# Reshaping a minibinder against a LysR substrate-binding domain

The starting design was a 64-residue minibinder with three helices and a short strand, set against a LysR substrate-binding domain-containing protein from Bacillales. All structures and binding effects here, however plausible, were computed rather than measured.

Target sequence: MPLLEEEIFLSVPSNHPFADRDSISLEEVKDEIFINRFIGYEFRDLCDHFCSQAGFTANTSIELEEAGAILRLVELGAGISFTPQLSLLNKWGPNTVQLRISNPNCKRTIGIAWNKEHYLTKAAVEFRQFTVDFFRNIVSTYYHQT

Starting binder: EELAKEVFKYFESSGEAKVLRLLADEFRKVKEQKGGEEVDVEELKKDFKIFVKDSDGRILDDRR

Here is the predicted structure of the unmutated complex.
């Protein structure tokens, strides 16, 4: 069951030539230097898939684990990075610009799964609804405020 | 709001199992505050899995 669809942006320094753009095609940045998570991270696999869909392999000069550190390096002009929309709740990298990626479609879906053949207790059914309500509140609070 | 920020920190690090734990713990706190039955967090975790799909519908795994 889907809970949330999250757009993935491209973060650039505020003085980047594309900083004034409403959106970009990912191919337009194929020659840029990327700051990525380490290989083997789910988010890294997602980003590599986006670049592959655009027809290129990202030039990754720096690999980090922490989103805040990545955005600080972007802010300093060390490269560009992929940034999930909800990472911005933490207000990291205030001097970066987030660009929408028009092609390919850069989104991910967060969901909850259970075995439909397994009887769920009353508490389990209530927990499922609690989880649905949690993500619904995030959508209404943060996505409608864009 | 604090729970939302903590949850999304784990999605950045492929922490789907930790997200499930955080939500189950918060649910337990809410149920116990309202005088409801005690909640077995470990049993809830067995029933459910949080997953992430890409735009092609592929489920993403943590490979760390």

The binder's helices covered a hydrophobic face around target Phe127, Phe130 and Phe134, and its Phe48 sat between target Ile112, Trp114 and Phe127. Its strand paired with the backbone of target Thr109, Gly111 and Ala113, while its tail ran past target Glu42 and Asp45. Each mutant was made from the parent, the best design at that point.

## Ala4Val, Glu16Phe and Phe51Leu

Binder Ala4 touched target Ile138, Glu16 lay near the like-charged target Glu42, and Phe51 covered the target strand. The three swaps were predicted to be neutral for binding. Phe16 removed the repulsion, but Leu51 covered less of the strand, so the effects may have cancelled.

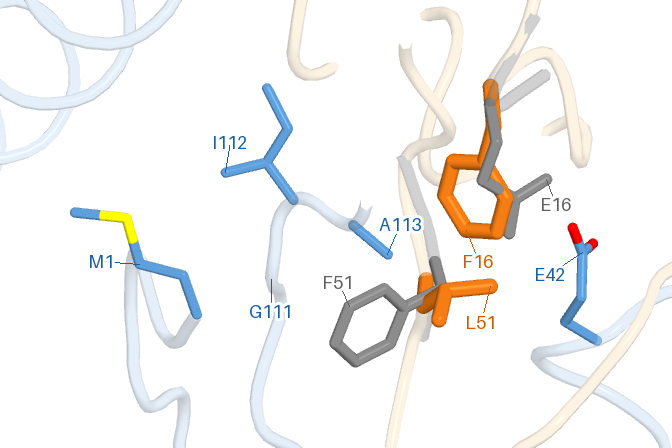
Phe51Leu and Glu16Phe (old side chains gray, new orange) beside target Glu42, Ile112 and Ala113 (blue). Here and below, any dashes link polar atoms that lie close in one sampled model; some don't hold up in repeat predictions, and the text doesn't count them.

## Phe11Val, Leu44Gln, Phe48Arg and Lys49Arg

Binder Phe11 touched target Ile110, Leu44 and Phe48 shared target Phe127, and Lys49 paired with target Ala113. These swaps likely disfavored complex formation, and by a large predicted margin. No reliable pose emerged, though polar side chains plausibly suited this greasy surface poorly.

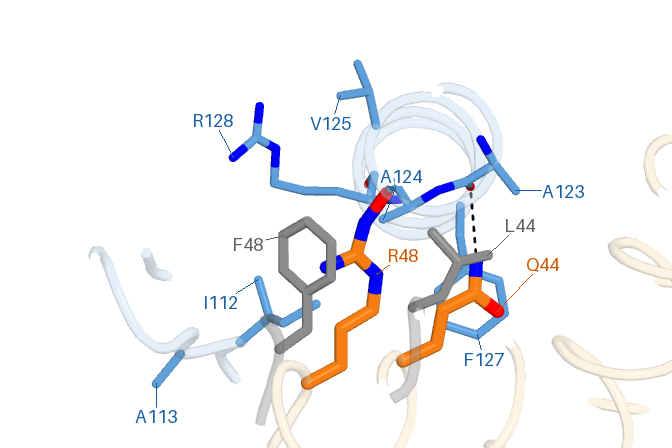
Phe48Arg and Leu44Gln with target Ile112, Ala124 and Phe127.

## Val7Phe and Leu60Val

Binder Val7 rested on target Phe134, and Leu60 on target Glu42 and Leu46. Compared with the parent, the mutant showed essentially no change in predicted affinity. Phe7 reached target Phe135 as binder Phe8 and Phe11 left it, suggesting that packing was merely redistributed.

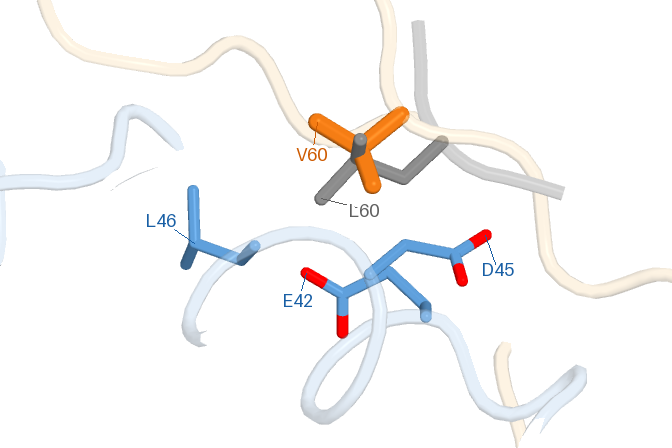
Leu60Val with target Glu42, Asp45 and Leu46.

## Leu44Val, Phe48Ile and Asp61Asn

Binder Leu44 and Phe48 met target Ala124 and Phe127, while Asp61 only grazed the target. With these swaps in place, predicted binding fell. Ile48 lost target Trp114, Leu120 and Ala124, probably leaving the pocket underfilled.

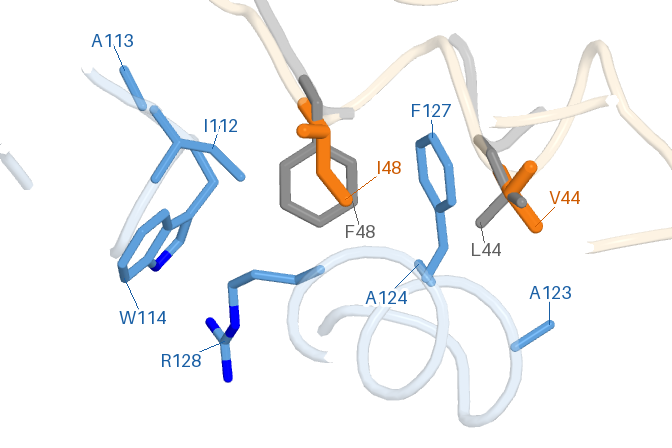
Phe48Ile and Leu44Val with target Trp114, Ala124 and Phe127.

## Glu12Phe, Glu16Lys and Arg63Gln

Binder Glu12 and Arg63 formed salt bridges with target Arg37 and Asp45, respectively, and Glu16 faced target Glu42. The change was neutral for modelled binding. Both bridges went, perhaps offset by Phe12 packing against target Pro84 and Trp92 and by Lys16 pairing with target Glu42.

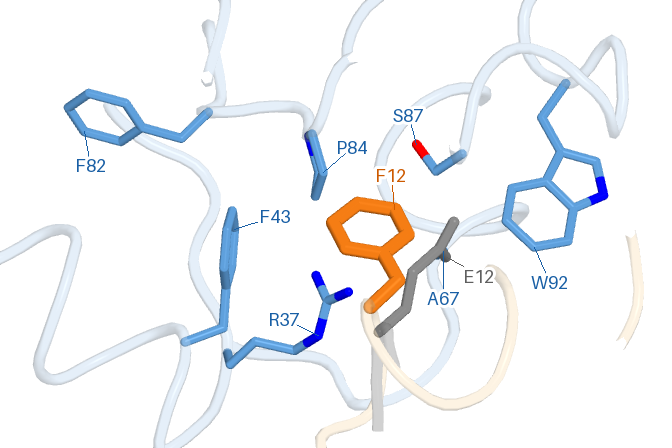
Glu12Phe with target Arg37, Pro84 and Trp92.

## Lys5Glu, Gln33Glu, Asp47Ile and Phe51Tyr

Binder Lys5 touched target Leu89, Asp47 met target Leu120, and Phe51 lay along the target strand; Gln33 had no lasting partner. By prediction, the swaps likely favored complex formation, and this mutant became the parent. Tyr51 kept the ring's packing and added a hydrogen bond to the backbone of target Met1. That is a plausible contributor, since the other new residues made little contact.

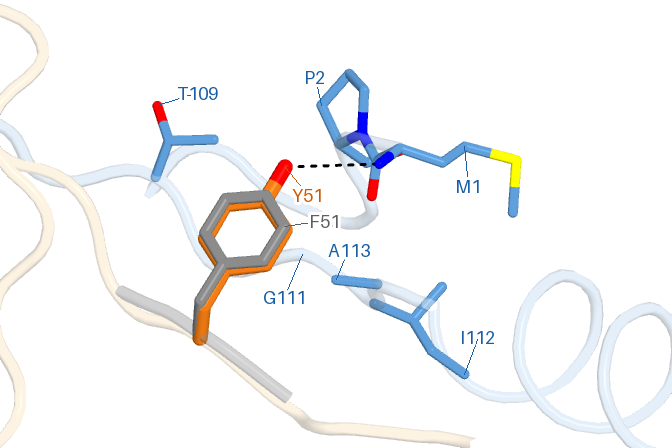
Phe51Tyr with target Met1, Gly111 and Ala113.

## Phe8His and Phe48Leu

Binder Phe8 touched target Leu86, Leu89 and Ile138, while Phe48 filled its pocket. Against the parent, the mutant showed a loss of predicted affinity. His8 gave up target Ile138 and Leu48 gave up target Ala124, consistent with poorer hydrophobic burial at both sites.

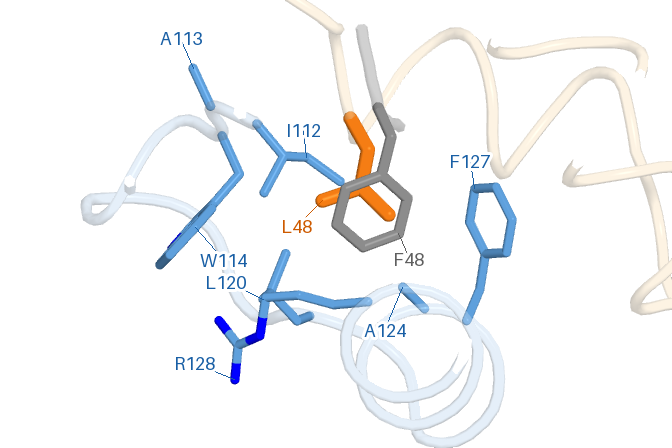
Phe48Leu with target Trp114, Ala124 and Phe127.

## Val7Ala, Glu12Arg, Ser14Phe and Val52Phe

Binder Val7 touched target Phe134, Glu12 hydrogen-bonded to target Ser87, Ser14 skimmed target Glu42, and Val52 met target Arg108. With all four swapped, computed binding stayed level. Arg12 reached target Trp92 and Phe52 added target Ile110, but binder Phe8 lost packing, possibly balancing the gains.

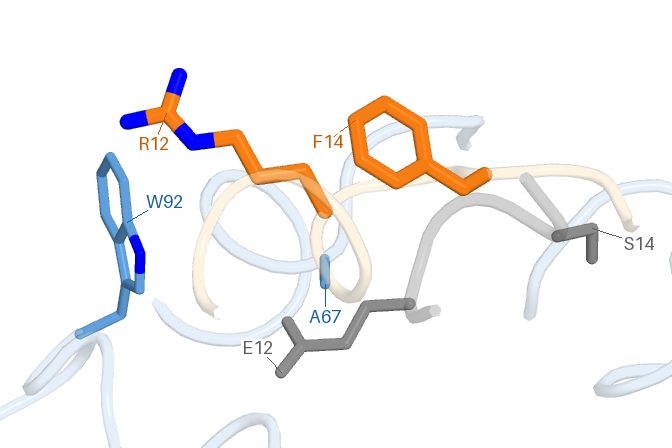
Glu12Arg and Ser14Phe with target Ala67 and Trp92, the old binder laid onto the new pose.

## Phe48Val and Tyr51Phe

Binder Phe48 lay against target Trp114, and Tyr51 bonded to target Met1. The double swap hurt predicted binding. Val48 retained only target Ile112 and Phe127, and Phe51 lacked the hydroxyl for the hydrogen bond. Either loss could have mattered.

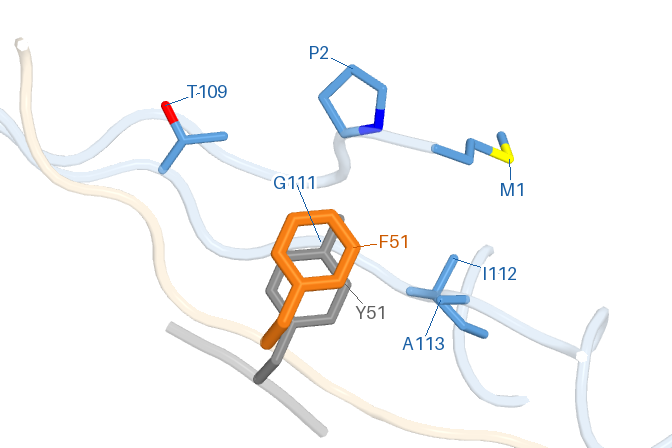
Tyr51Phe with target Met1, Gly111 and Ala113.

## Tyr10Val, Ser55Asp and Asp56Glu

Binder Tyr10 made no stable contact, Ser55 brushed target Asn105, and Asp56 hydrogen-bonded to target His49. The swaps likely favored complex formation in the model and were carried forward. Asp55 now bonded to both target His49 and Gln53 while Glu56 scarcely engaged, suggesting that a carboxylate was better placed at position 55.

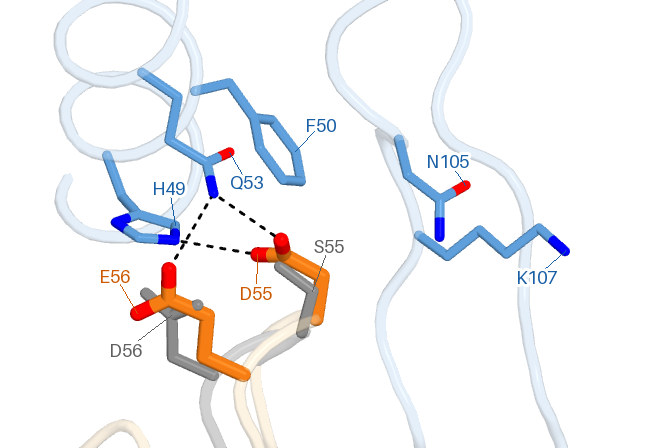
Ser55Asp and Asp56Glu with target His49 and Gln53.

## Ala4Met, Leu23Tyr and Asp62Arg

Binder Ala4 and Leu23 both leaned on target Phe134, and Asp62 on target Glu42. Relative to the parent, this mutant showed a large loss of predicted affinity. It could not be placed with confidence, so crowding by the bulkier side chains is only a guess.

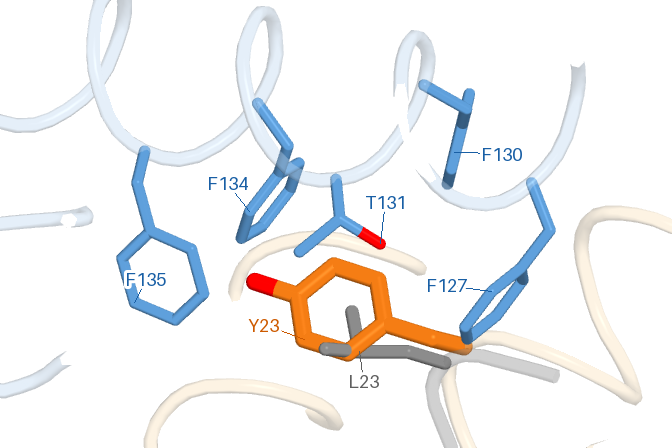
Leu23Tyr with target Phe127, Phe130 and Phe134.

## Glu12Tyr, Glu26Met, Leu44Val and Arg63Lys

Binder Glu12 bridged target Arg37 and Arg108, and Arg63 bridged target Asp45; Glu26 touched target Phe130, and Leu44 target Ala124 and Phe127. With these swaps, predicted binding fell sharply. Tyr12 and Met26 found new contacts, but the salt bridges vanished and Val44 lost target Ala124. Losing charge pairs and helix packing together may explain the drop.

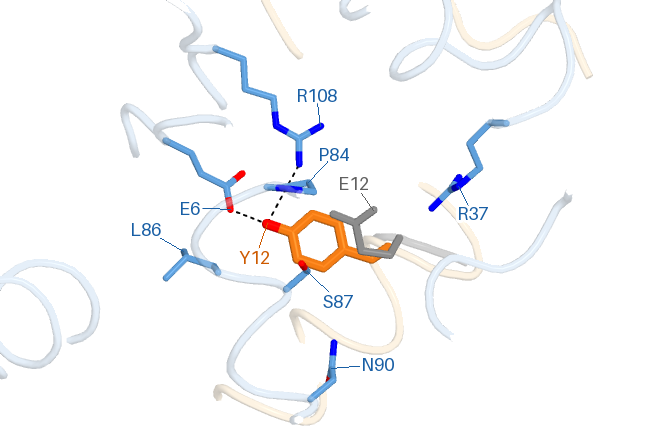
Glu12Tyr with target Glu6, Arg37 and Arg108.

## Leu3Ile, Asp54His and Asp55Ile

Binder Leu3 touched target Phe134, Asp54 grazed target Leu46, and Asp55 bonded to target His49 and Gln53. The change badly hurt modelled binding. Ile3 held its contact and His54 settled on target Leu46, but Ile55 lay against target Glu5 without either hydrogen bond, probably unmooring the loop.

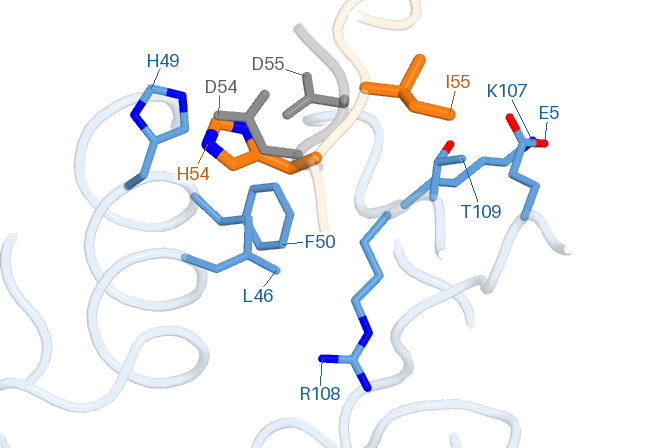
Asp55Ile and Asp54His with target Glu5, Leu46 and His49.

## Leu3Phe, Glu12Asp and Lys31Met

Binder Leu3 met target Phe134, Glu12 bridged target Arg37 and Arg108, and Lys31 paired with target Glu126. These swaps were predicted to favor complex formation, giving a new parent. Phe3 stayed on target Phe134, while Asp12 kept the bridge to target Arg108 and bonded to target Ser87. Aromatic packing may have helped, but with the other bridges lost, the contacts do not readily explain the gain.

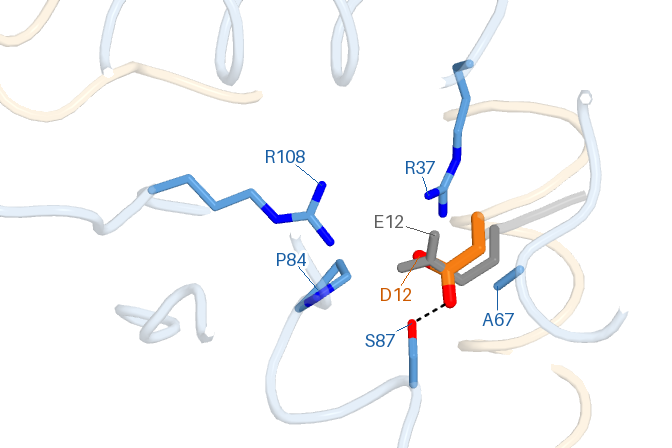
Glu12Asp with target Arg37, Ser87 and Arg108.

## Phe27Ile and Val52Thr

Binder Phe27 spanned target Glu126, Phe127 and Phe130, and Val52 touched target Glu42 and Arg108. Compared with the parent, the mutant showed a steep loss of computed affinity. Ile27 no longer reached target Glu126, while Thr52 hydrogen-bonded to target Glu42. That bond presumably could not repay the lost ring and nonpolar packing.

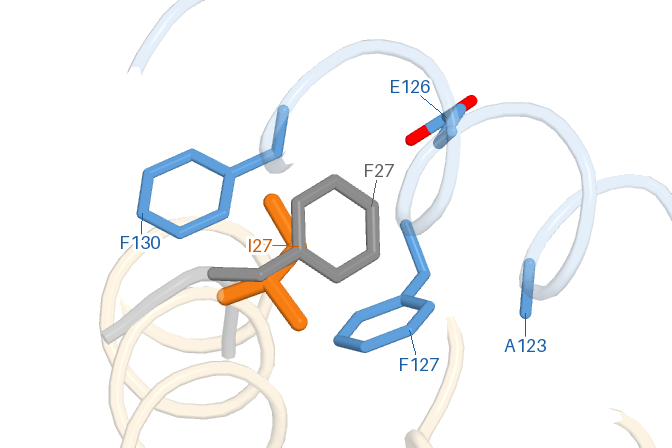
Phe27Ile with target Glu126, Phe127 and Phe130.

## Glu5Thr, Phe11Gln, Phe48Tyr and Val52Gln

Binder Glu5 touched target Leu89, Phe11 and Val52 shared target Arg108, and Phe48 occupied its pocket. With the swaps in place, expected binding fell. Tyr48 kept the pocket contacts and, like Gln52, added hydrogen bonding, but Gln11 lost target Arg108. Burying polar groups may have cost more than the bonds returned.

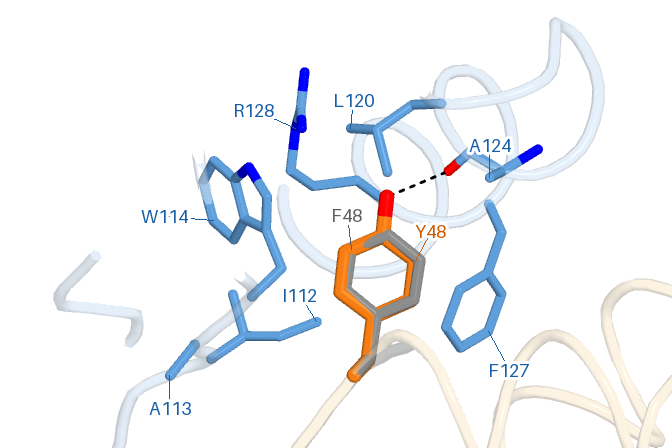
Phe48Tyr with target Trp114, Ala124 and Phe127.

## Val7Trp and Val19Ala

Binder Val7 touched target Phe134, whereas Val19 had no regular partner on the target. The change helped predicted binding and was kept. Trp7 spanned target Phe134 and Phe135. Phenylalanine had reached both without a gain in an earlier background, so the broader indole, Ala19 or the intervening swaps may have made the difference.

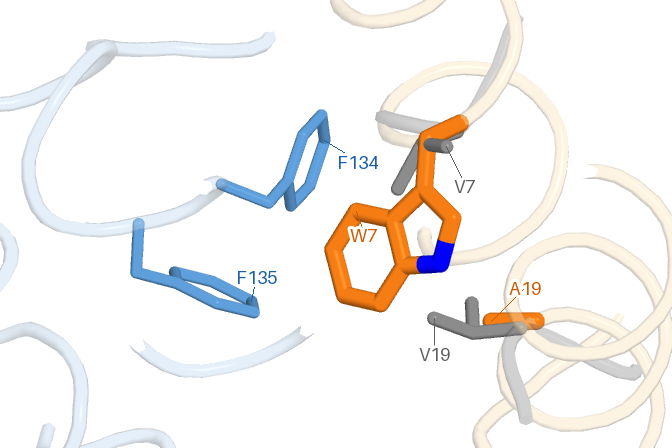
Val7Trp and Val19Ala with target Phe134 and Phe135.

## Asp61Pro and Arg64Asn

Binder Asp61 hovered near target Asp45, and Arg64 lay on target Tyr41. In the model, the pair likely disfavored complex formation. Asn64 lost its hold on that ring, and Pro61 may have constrained the tail awkwardly.

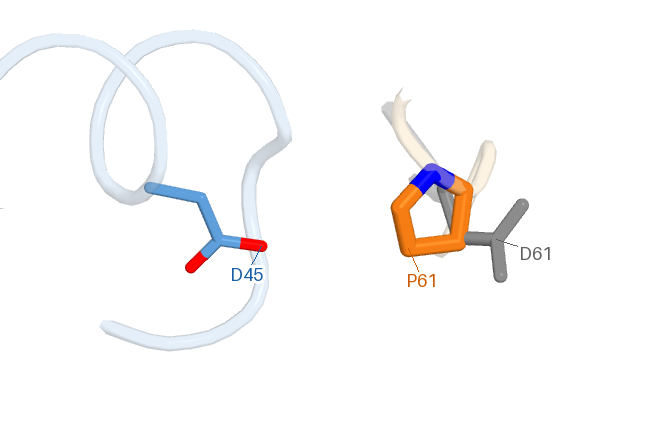
Asp61Pro with target Asp45.

## The final design and what the target wants

The best design was the Val7Trp and Val19Ala mutant, predicted to bind far better than the start. It also inherited Leu3Phe, Lys5Glu, Tyr10Val, Glu12Asp, Lys31Met, Gln33Glu, Asp47Ile, Phe51Tyr, Ser55Asp and Asp56Glu.

Final binder: EEFAEEWFKVFDSSGEAKALRLLADEFRKVMEEKGGEEVDVEELKKIFKIYVKDDEGRILDDRR

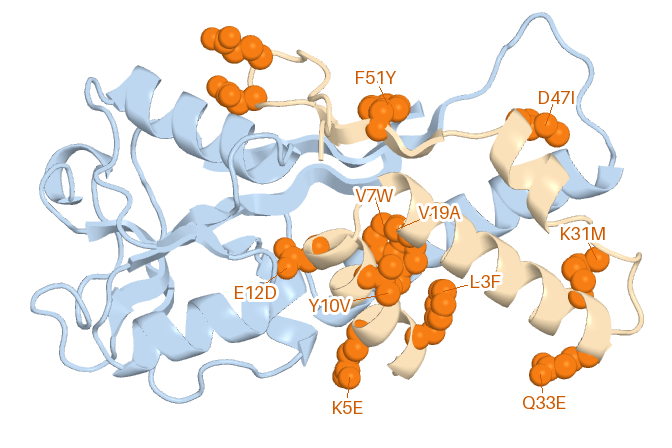
The final complex, with the target pale blue, the binder pale orange and side chains changed from the start as orange spheres.

Because swaps always came in groups, preferences at single positions remain inferences. The predictions favor a broad aromatic surface, with binder Phe3, Trp7, Phe8 and Phe27 against the target's phenylalanine-rich helix and Phe11 on target Ile110. They also favor phenylalanine at binder position 48, where every replacement appeared in a poorer mutant.

Around that core, they favor an intact strand pairing, binder Tyr51 bonding to target Met1, and binder Asp55 facing target His49 and Gln53. Binder position 12 was more tolerant, although the final Asp12 paired with target Arg37. They argue against shrinking the core side chains, making binder positions 11, 44 or 52 polar, and stripping the tail's arginines without compensation. More tentatively, they discourage much added bulk at binder positions 4 and 23.